# Designing a minibinder for a MerR family regulator

The target is a MerR family transcriptional regulator from Actinomycetota.

Target sequence: MTSGQEAVFVISVAARLSGLHPQTLRIYERRGLVAPYRTQGGTRRYSQQDIDRLHLIGELTSAGLNLEGVKMVMELQAELTALRKQQKVRRRQRNVLAATAGRAAQLEAENERLRSKIRELDDRLGAVSGELEGLRRIYYRNLPDQADADNG

Starting binder: SNLEDIADHREDLASIKEEMEKLEAKGLENSPEAQKQYNLPKKYYADDQKLLAKEIAAEAEEEAEEESQ

Predicted structure:
């Protein structure tokens, strides 16, 4: 089964599949109701989506719409489809943003934990340095003029 | 333009003829279904030839009328 996006049908096949005459297909193209792909040689190629579009035009004209009315309905349908796709894209973007925001929040929490750890280690180092300085003062007070004896 | 329409119809005629040639290569006398499949593009080809002839004649009339003015 041909995918709806692949333009494979020449005009006689598209006419048969749509139940329309080739000249009707040309009129619809000139009116902007269908836009078949053109090969390098200029030959029209219709996709399954084009055939479905031609069937829709037939349904609307059978319901009593003129081609201007058909064009308005098809433009509204295209806009509705585009808005629904945009809604899906925005929902996906919000999901990505939420995941990114979640990752950022995780990184901030880890940064805060690391800052707390660094502060704790710095306090410990300061306390040890102070104890060592205090011991050095006591030790050197009890020894006359021995400023550099502990050079290691 | 009318000249662009004429060019378009010639391209369409070529594509329909290619379809007819493919069906002919399969053997039209082999089944009623093959003949039935061939009859539709054959009709479209004949219809398009008539339309093209009318467009060419209309173009010639426009050119003659413009020359007389």
């Amino acid at each position: 089964m041909t995918s709806g996006q692949e333009a494979v049908f020449v005009i006689s096949v598209a006419a048969r599949l749509s139940g329309l005459h080739p000249q009707t297909l040309r009129i619809y193209e000139r009116r902007g109701l269908v836009a078949p792909y053109r090969t390098q040689g200029g030959t029209r190629r219709y996709s399954q989506q084009d055939i479905d579009r031609l069937h829709l035009i037939g349904e609307l004209t059978s319901a009593g719409l003129n081609l201007e009315g058909v064009k308005m309905v098809m433009e509204l349908q295209a806009e509705l489809t585009a808005l629904r796709k945009q809604q899906k894209v925005r929902r996906r973007q919000r999901n990505v943003l939420a995941a990114t925001a979640g990752r950022a929040a995780q990184l901030e929490a880890e940064n805060e934990r690391l800052r707390s750890k660094i502060r704790e280690l710095d306090d410990r180092l300061g306390a040890v340095s102070g104890e060592l300085e205090g011991l050095r003062r006591i030790y050197y007070r009890n020894l006359p003029d021995q400023a550099d004896a502990d050079n290691g | 333009s009318n000249l662009e329409d004429i060019a378009d119809h010639r391209e369409d005629l070529a594509s329909i003829k290619e379809e007819m040639e493919k069906l002919e290569a399969k053997g039209l006398e082999n089944s009623p279904e093959a003949q039935k499949q061939y009859n539709l593009p054959k009709k479209y080809y004949a219809d398009d030839q008539k339309l093209l002839a009318k467009e060419i004649a209309a173009e010639a009339e426009e050119e003659a009328e413009e020359e007389s003015q």

All structures and binding outcomes here are computed, and none has been measured.

## The edges of the two helices

Q: What happens when the binder takes E19H in helix 1 and L51F in helix 2?

A: Computed binding goes down. In the starting design, E19 hydrogen-bonds to target S12 and rests against V13, while binder L51 leans on target Q23. The model cannot place the variant with confidence, so neither new ring can be singled out.

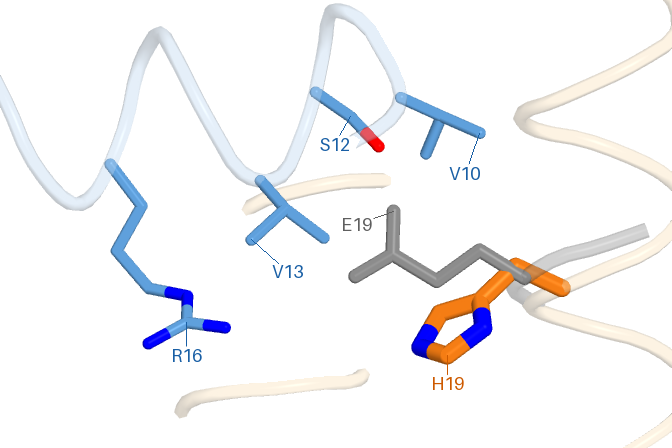
E19H overlaid on the earlier design's pose, with the old side chain gray, the new one orange, and target V10, S12, V13 and R16 blue. The close-ups each come from a single predicted structure, whose polar contacts are dashed; the text counts only contacts that most of the models share.

Q: What about E19Q together with L40T?

A: The variant is predicted to bind more weakly, and its position is again uncertain. Glutamine removes the charge at binder position 19, and threonine shortens the helix 2 side chain that lay against target R16. Either could matter. The starting design remains the current lead.

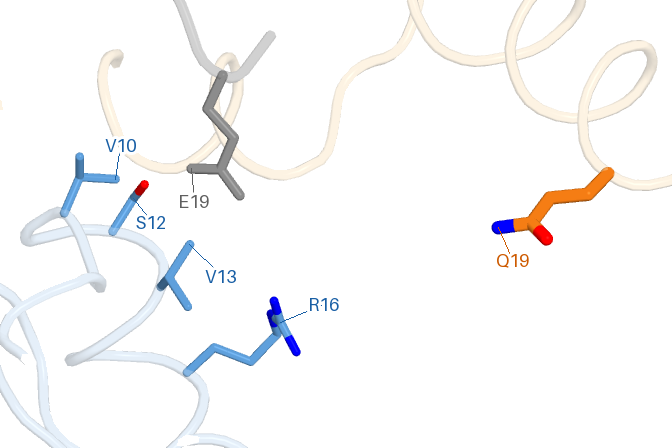
E19Q overlaid on the earlier design's pose, near target V10, S12, V13 and R16.

## Helix 1 and target R26

Q: How do H9L and I16E fare together?

A: The modelled interface improves. Binder H9 hydrogen-bonded to target Q23 and R26, whereas leucine only grazes R26. At binder position 16, isoleucine touched target I11 and S12. Glutamate keeps the I11 contact through its carbon stem and adds a salt bridge to R26. The credit cannot be divided between the mutations, and both enter the current lead.

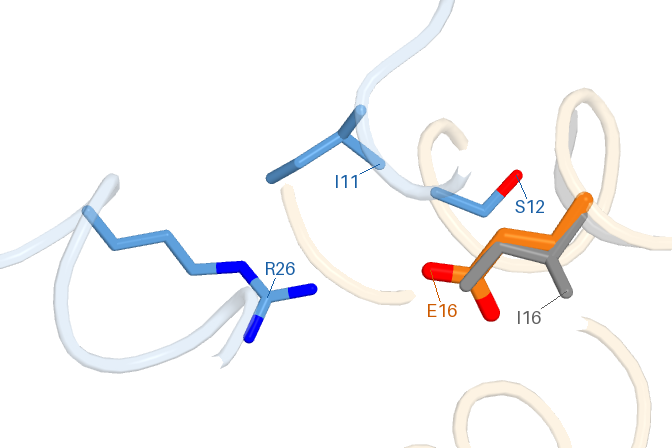
I16E beside target I11, S12 and R26.

Q: What if this stretch turns hydrophobic, with D12I and E16L?

A: Predicted affinity is about the same, so neither is kept. The binder gives up salt bridges from D12 to target R26 and R44, and from E16 to R26. Its new I12 nestles against target I11, P22 and R26, and its L16 touches S12. Meanwhile, binder D5 and D8 pair with R26, though contacts with target V10, R38 and T43 disappear. New packing and substitute charge partners may offset the losses.

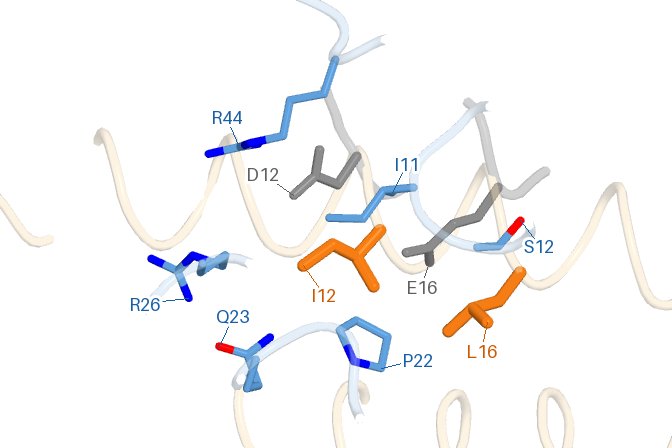
D12I and E16L among target I11, S12, P22, Q23, R26 and R44.

## Helix 2 and target H21

Q: What does D47I do?

A: Computed binding goes down sharply, and no reliable binding position emerges. Binder D47 both touches and hydrogen-bonds to target H21. Isoleucine has no side-chain atom able to accept that bond, which suggests this spot needs a polar partner.

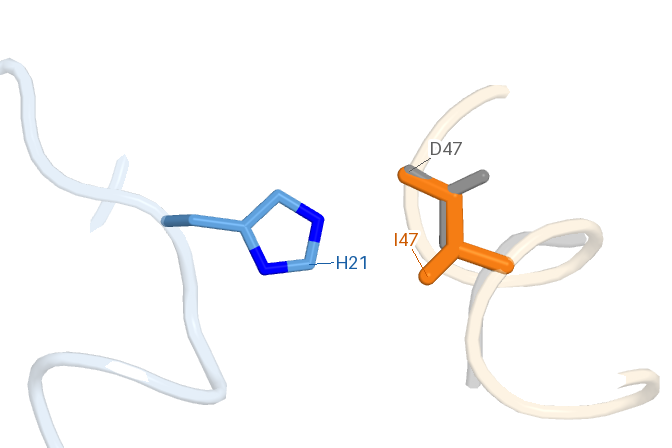
D47I overlaid on the earlier design's pose, next to target H21.

## Around target G42 and S12

Q: What comes of reversing a charge in helix 1 with E11R?

A: Predicted affinity increases. Binder E11 hydrogen-bonded to target T43. Arginine instead lies against target G42 and bonds to its backbone, which a glycine leaves accessible. This fit seems to outweigh the nearby positive charge of target R38. E11R joins the current lead.

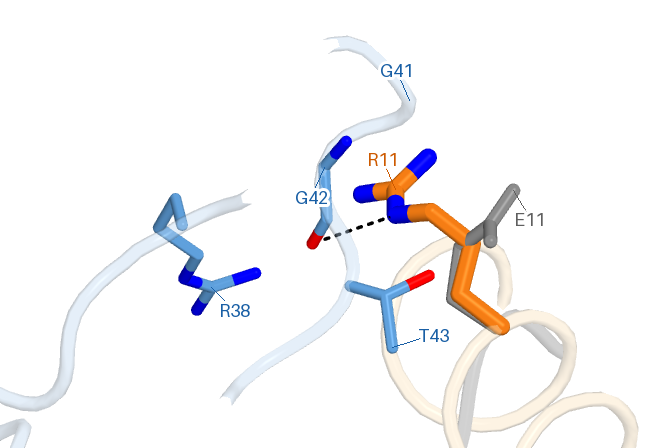
E11R with target R38, G41, G42 and T43.

Q: And P41N, in helix 2?

A: This variant is predicted to bind more tightly. Binder P41 only brushed target S12 and R16, while asparagine hydrogen-bonds to S12. A contact between binder E19 and target V10 is lost. The new bond may explain the gain, and replacing proline could also ease the helix. P41N is carried forward.

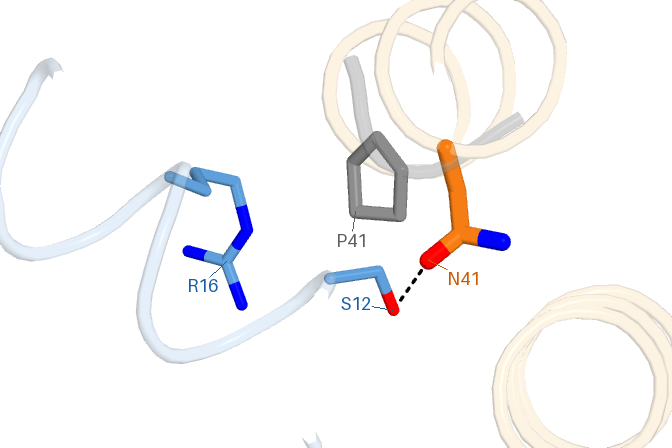
P41N near target S12 and R16.

Q: What follows from shortening a side chain with E16D?

A: The modelled interface deteriorates, and glutamate stays. In the current lead, binder E16 spans target I11, S12 and R26. Aspartate hydrogen-bonds to the side chain and backbone of S12 but reaches neither I11 nor R26. Binder D8, E19 and Q37 gain contacts, yet these apparently do not make up for the shorter reach.

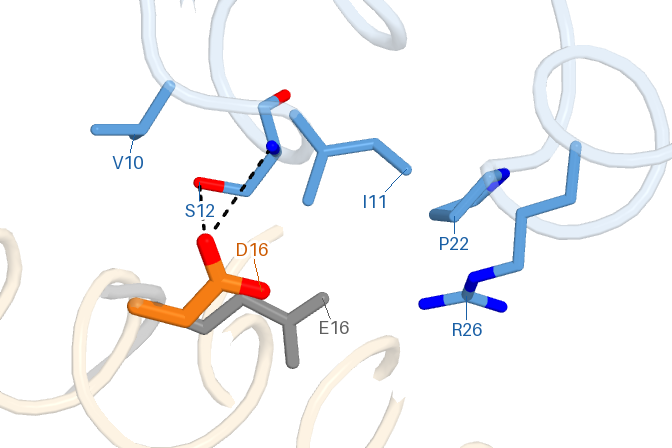
E16D with target V10, I11, S12, P22 and R26.

## The arginine patch and the surface around P22

Q: How does D8W play out in helix 1?

A: Computed binding goes down. Binder D8 forms salt bridges with target R38 and R44, and tryptophan trades them for packing against R38 and G42. Binder R11 also shifts its backbone hydrogen bond from target G42 to G41. These arginines appear to prefer an opposite charge to a large ring, so D8 stays.

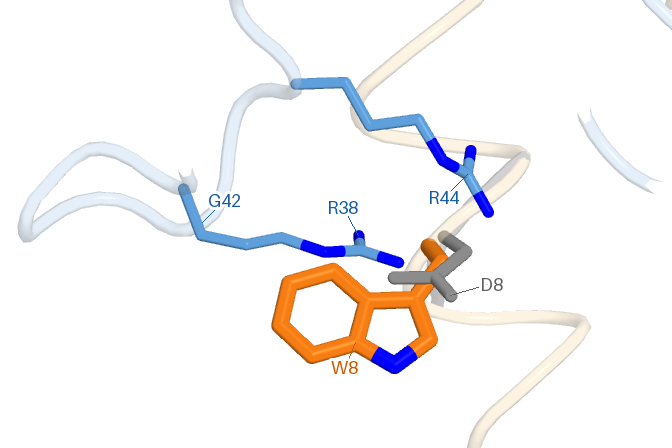
D8W beside target R38, G42 and R44.

Q: What is the effect of Y44L in helix 2?

A: Predicted affinity decreases steeply. The ring of binder Y44 covers target S12, A15, H21 and P22, while leucine reaches only S12 and P22. Binder D47 also stops packing against target H21, and a new salt bridge from binder D5 to target R30 does not compensate. This surface probably needs the breadth of a ring.

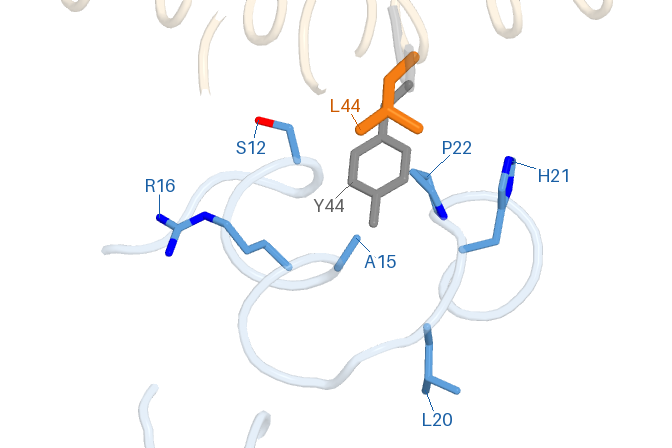
Y44L among target S12, A15, R16, L20, H21 and P22.

Q: What if D8W is combined with S15F?

A: The variant is predicted to bind far more weakly, with no dependable placement. Besides removing the charge at binder position 8, it puts a bulky ring where the small binder S15 met target V10. The drop exceeds that of D8W alone, hinting that phenylalanine fits poorly here, at least alongside tryptophan.

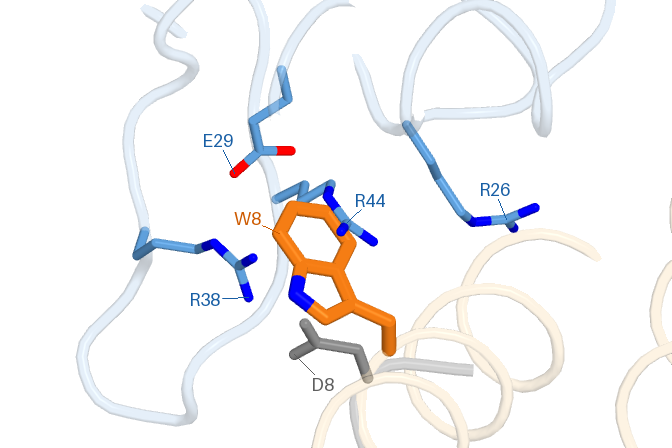
D8W overlaid on the earlier design's pose, with target R26, E29, R38 and R44.

Q: How does the binder respond to R11K plus D48Q?

A: The modelled interface deteriorates badly, and the binder's position becomes uncertain. Lysine keeps the charge of binder R11 but lacks the flat guanidinium group that may suit target G42. In helix 2, glutamine cannot reproduce the salt bridge from binder D48 to target R26. Their separate effects are unknown.

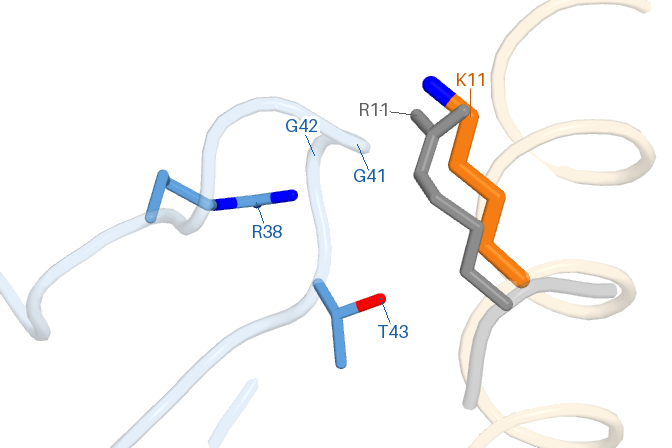
R11K near target R38, G41, G42 and T43.

Q: Where do D8N and E16L lead?

A: Computed binding goes down a long way, and the model settles on no trustworthy arrangement. The pair removes acids that served target R38, R44 and R26. Lost charge pairing is a plausible cause, although E16L was tolerated alongside D12I in an earlier background. The current lead is unchanged.

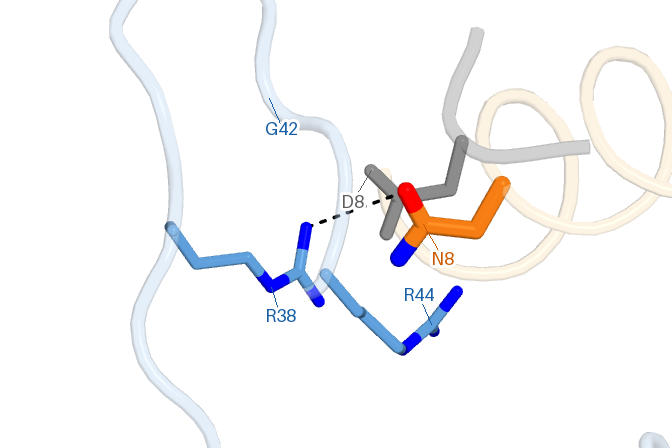
D8N with target R38, G42 and R44.

## The patch from target I11 to R16

Q: What does Q37S do in helix 2?

A: Predicted affinity holds about level. Serine touches target R16 just as glutamine did, and binder N41 gains a hydrogen bond to that arginine. Length seems to matter little at binder position 37, and the current lead keeps glutamine.

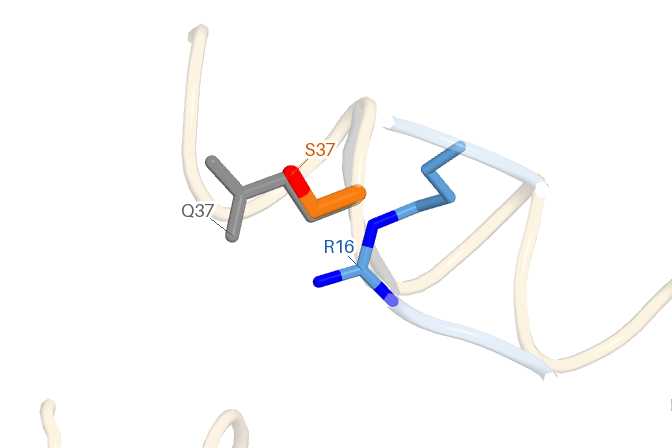
Q37S next to target R16.

Q: What happens with E16Q?

A: Computed binding is essentially unchanged, and the mutation is not adopted. Glutamine at binder position 16 loses the salt bridge to target R26 but still lies against I11 and S12. Set beside E16D, this suggests that reach matters more than charge here.

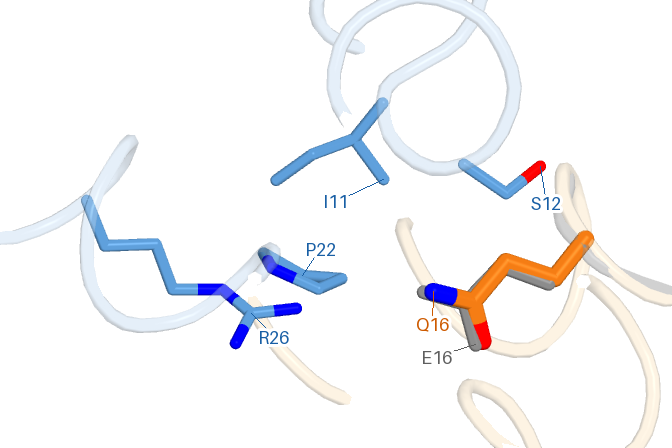
E16Q with target I11, S12, P22 and R26.

Q: And E16L paired with E19W?

A: Predicted affinity decreases greatly. Binder L16 keeps contact with target S12 but loses I11 and R26. Binder W19 touches target V13, as glutamate did, and finds no new partner for its extra bulk. The contacts do not fully explain so large a drop, and neither mutation can be blamed alone.

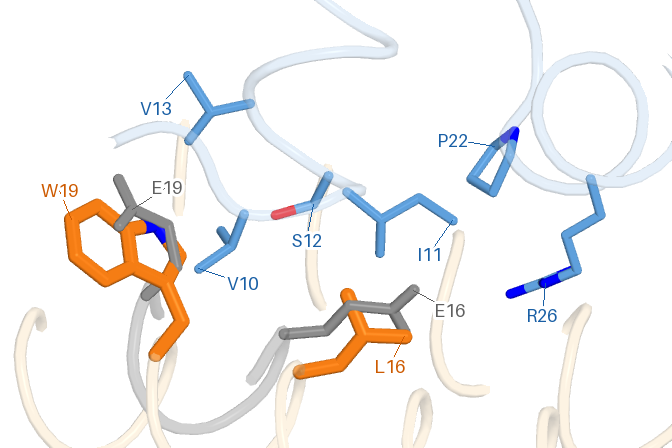
E16L and E19W with target V10, I11, S12, V13, P22 and R26.

## What this target wants

The best design carries H9L, E11R, I16E and P41N. It is predicted to bind far more tightly than the starting design, with a confidently modelled interface.

Final binder: SNLEDIADLRRDLASEKEEMEKLEAKGLENSPEAQKQYNLNKKYYADDQKLLAKEIAAEAEEEAEEESQ

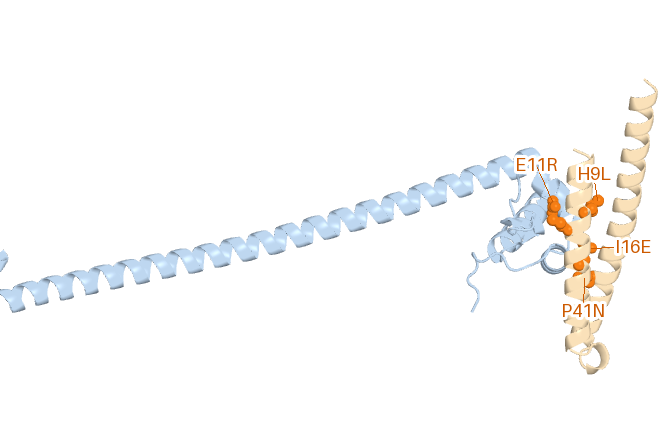
The final complex, with the target pale blue, the binder pale orange and the side chains that differ from the start as orange spheres.

On binder helix 1, the predictions favor an acid at position 8 for target R38 and R44, and arginine at 11 against the backbone of target G42. Binder position 16 does well with glutamate or glutamine, both long enough to reach target I11. Binder D12 pairs with target R26 and R44, though a hydrophobic swap at 12 and 16 together is tolerated.

On helix 2, they favor tyrosine at 44 over target S12, A15, H21 and P22, asparagine at 41 to bond with target S12, and aspartate at 47 for target H21. Binder position 37 accepts glutamine or serine. Binder S15, E19, L40, D48 and L51 were changed only in pairs that lowered predicted affinity, so keeping them is prudent, but their individual importance is unresolved.

The predictions argue against trading the binder's Y44 ring for leucine, making D47 hydrophobic, shortening E16 to aspartate, or replacing the charge of D8 with bulk.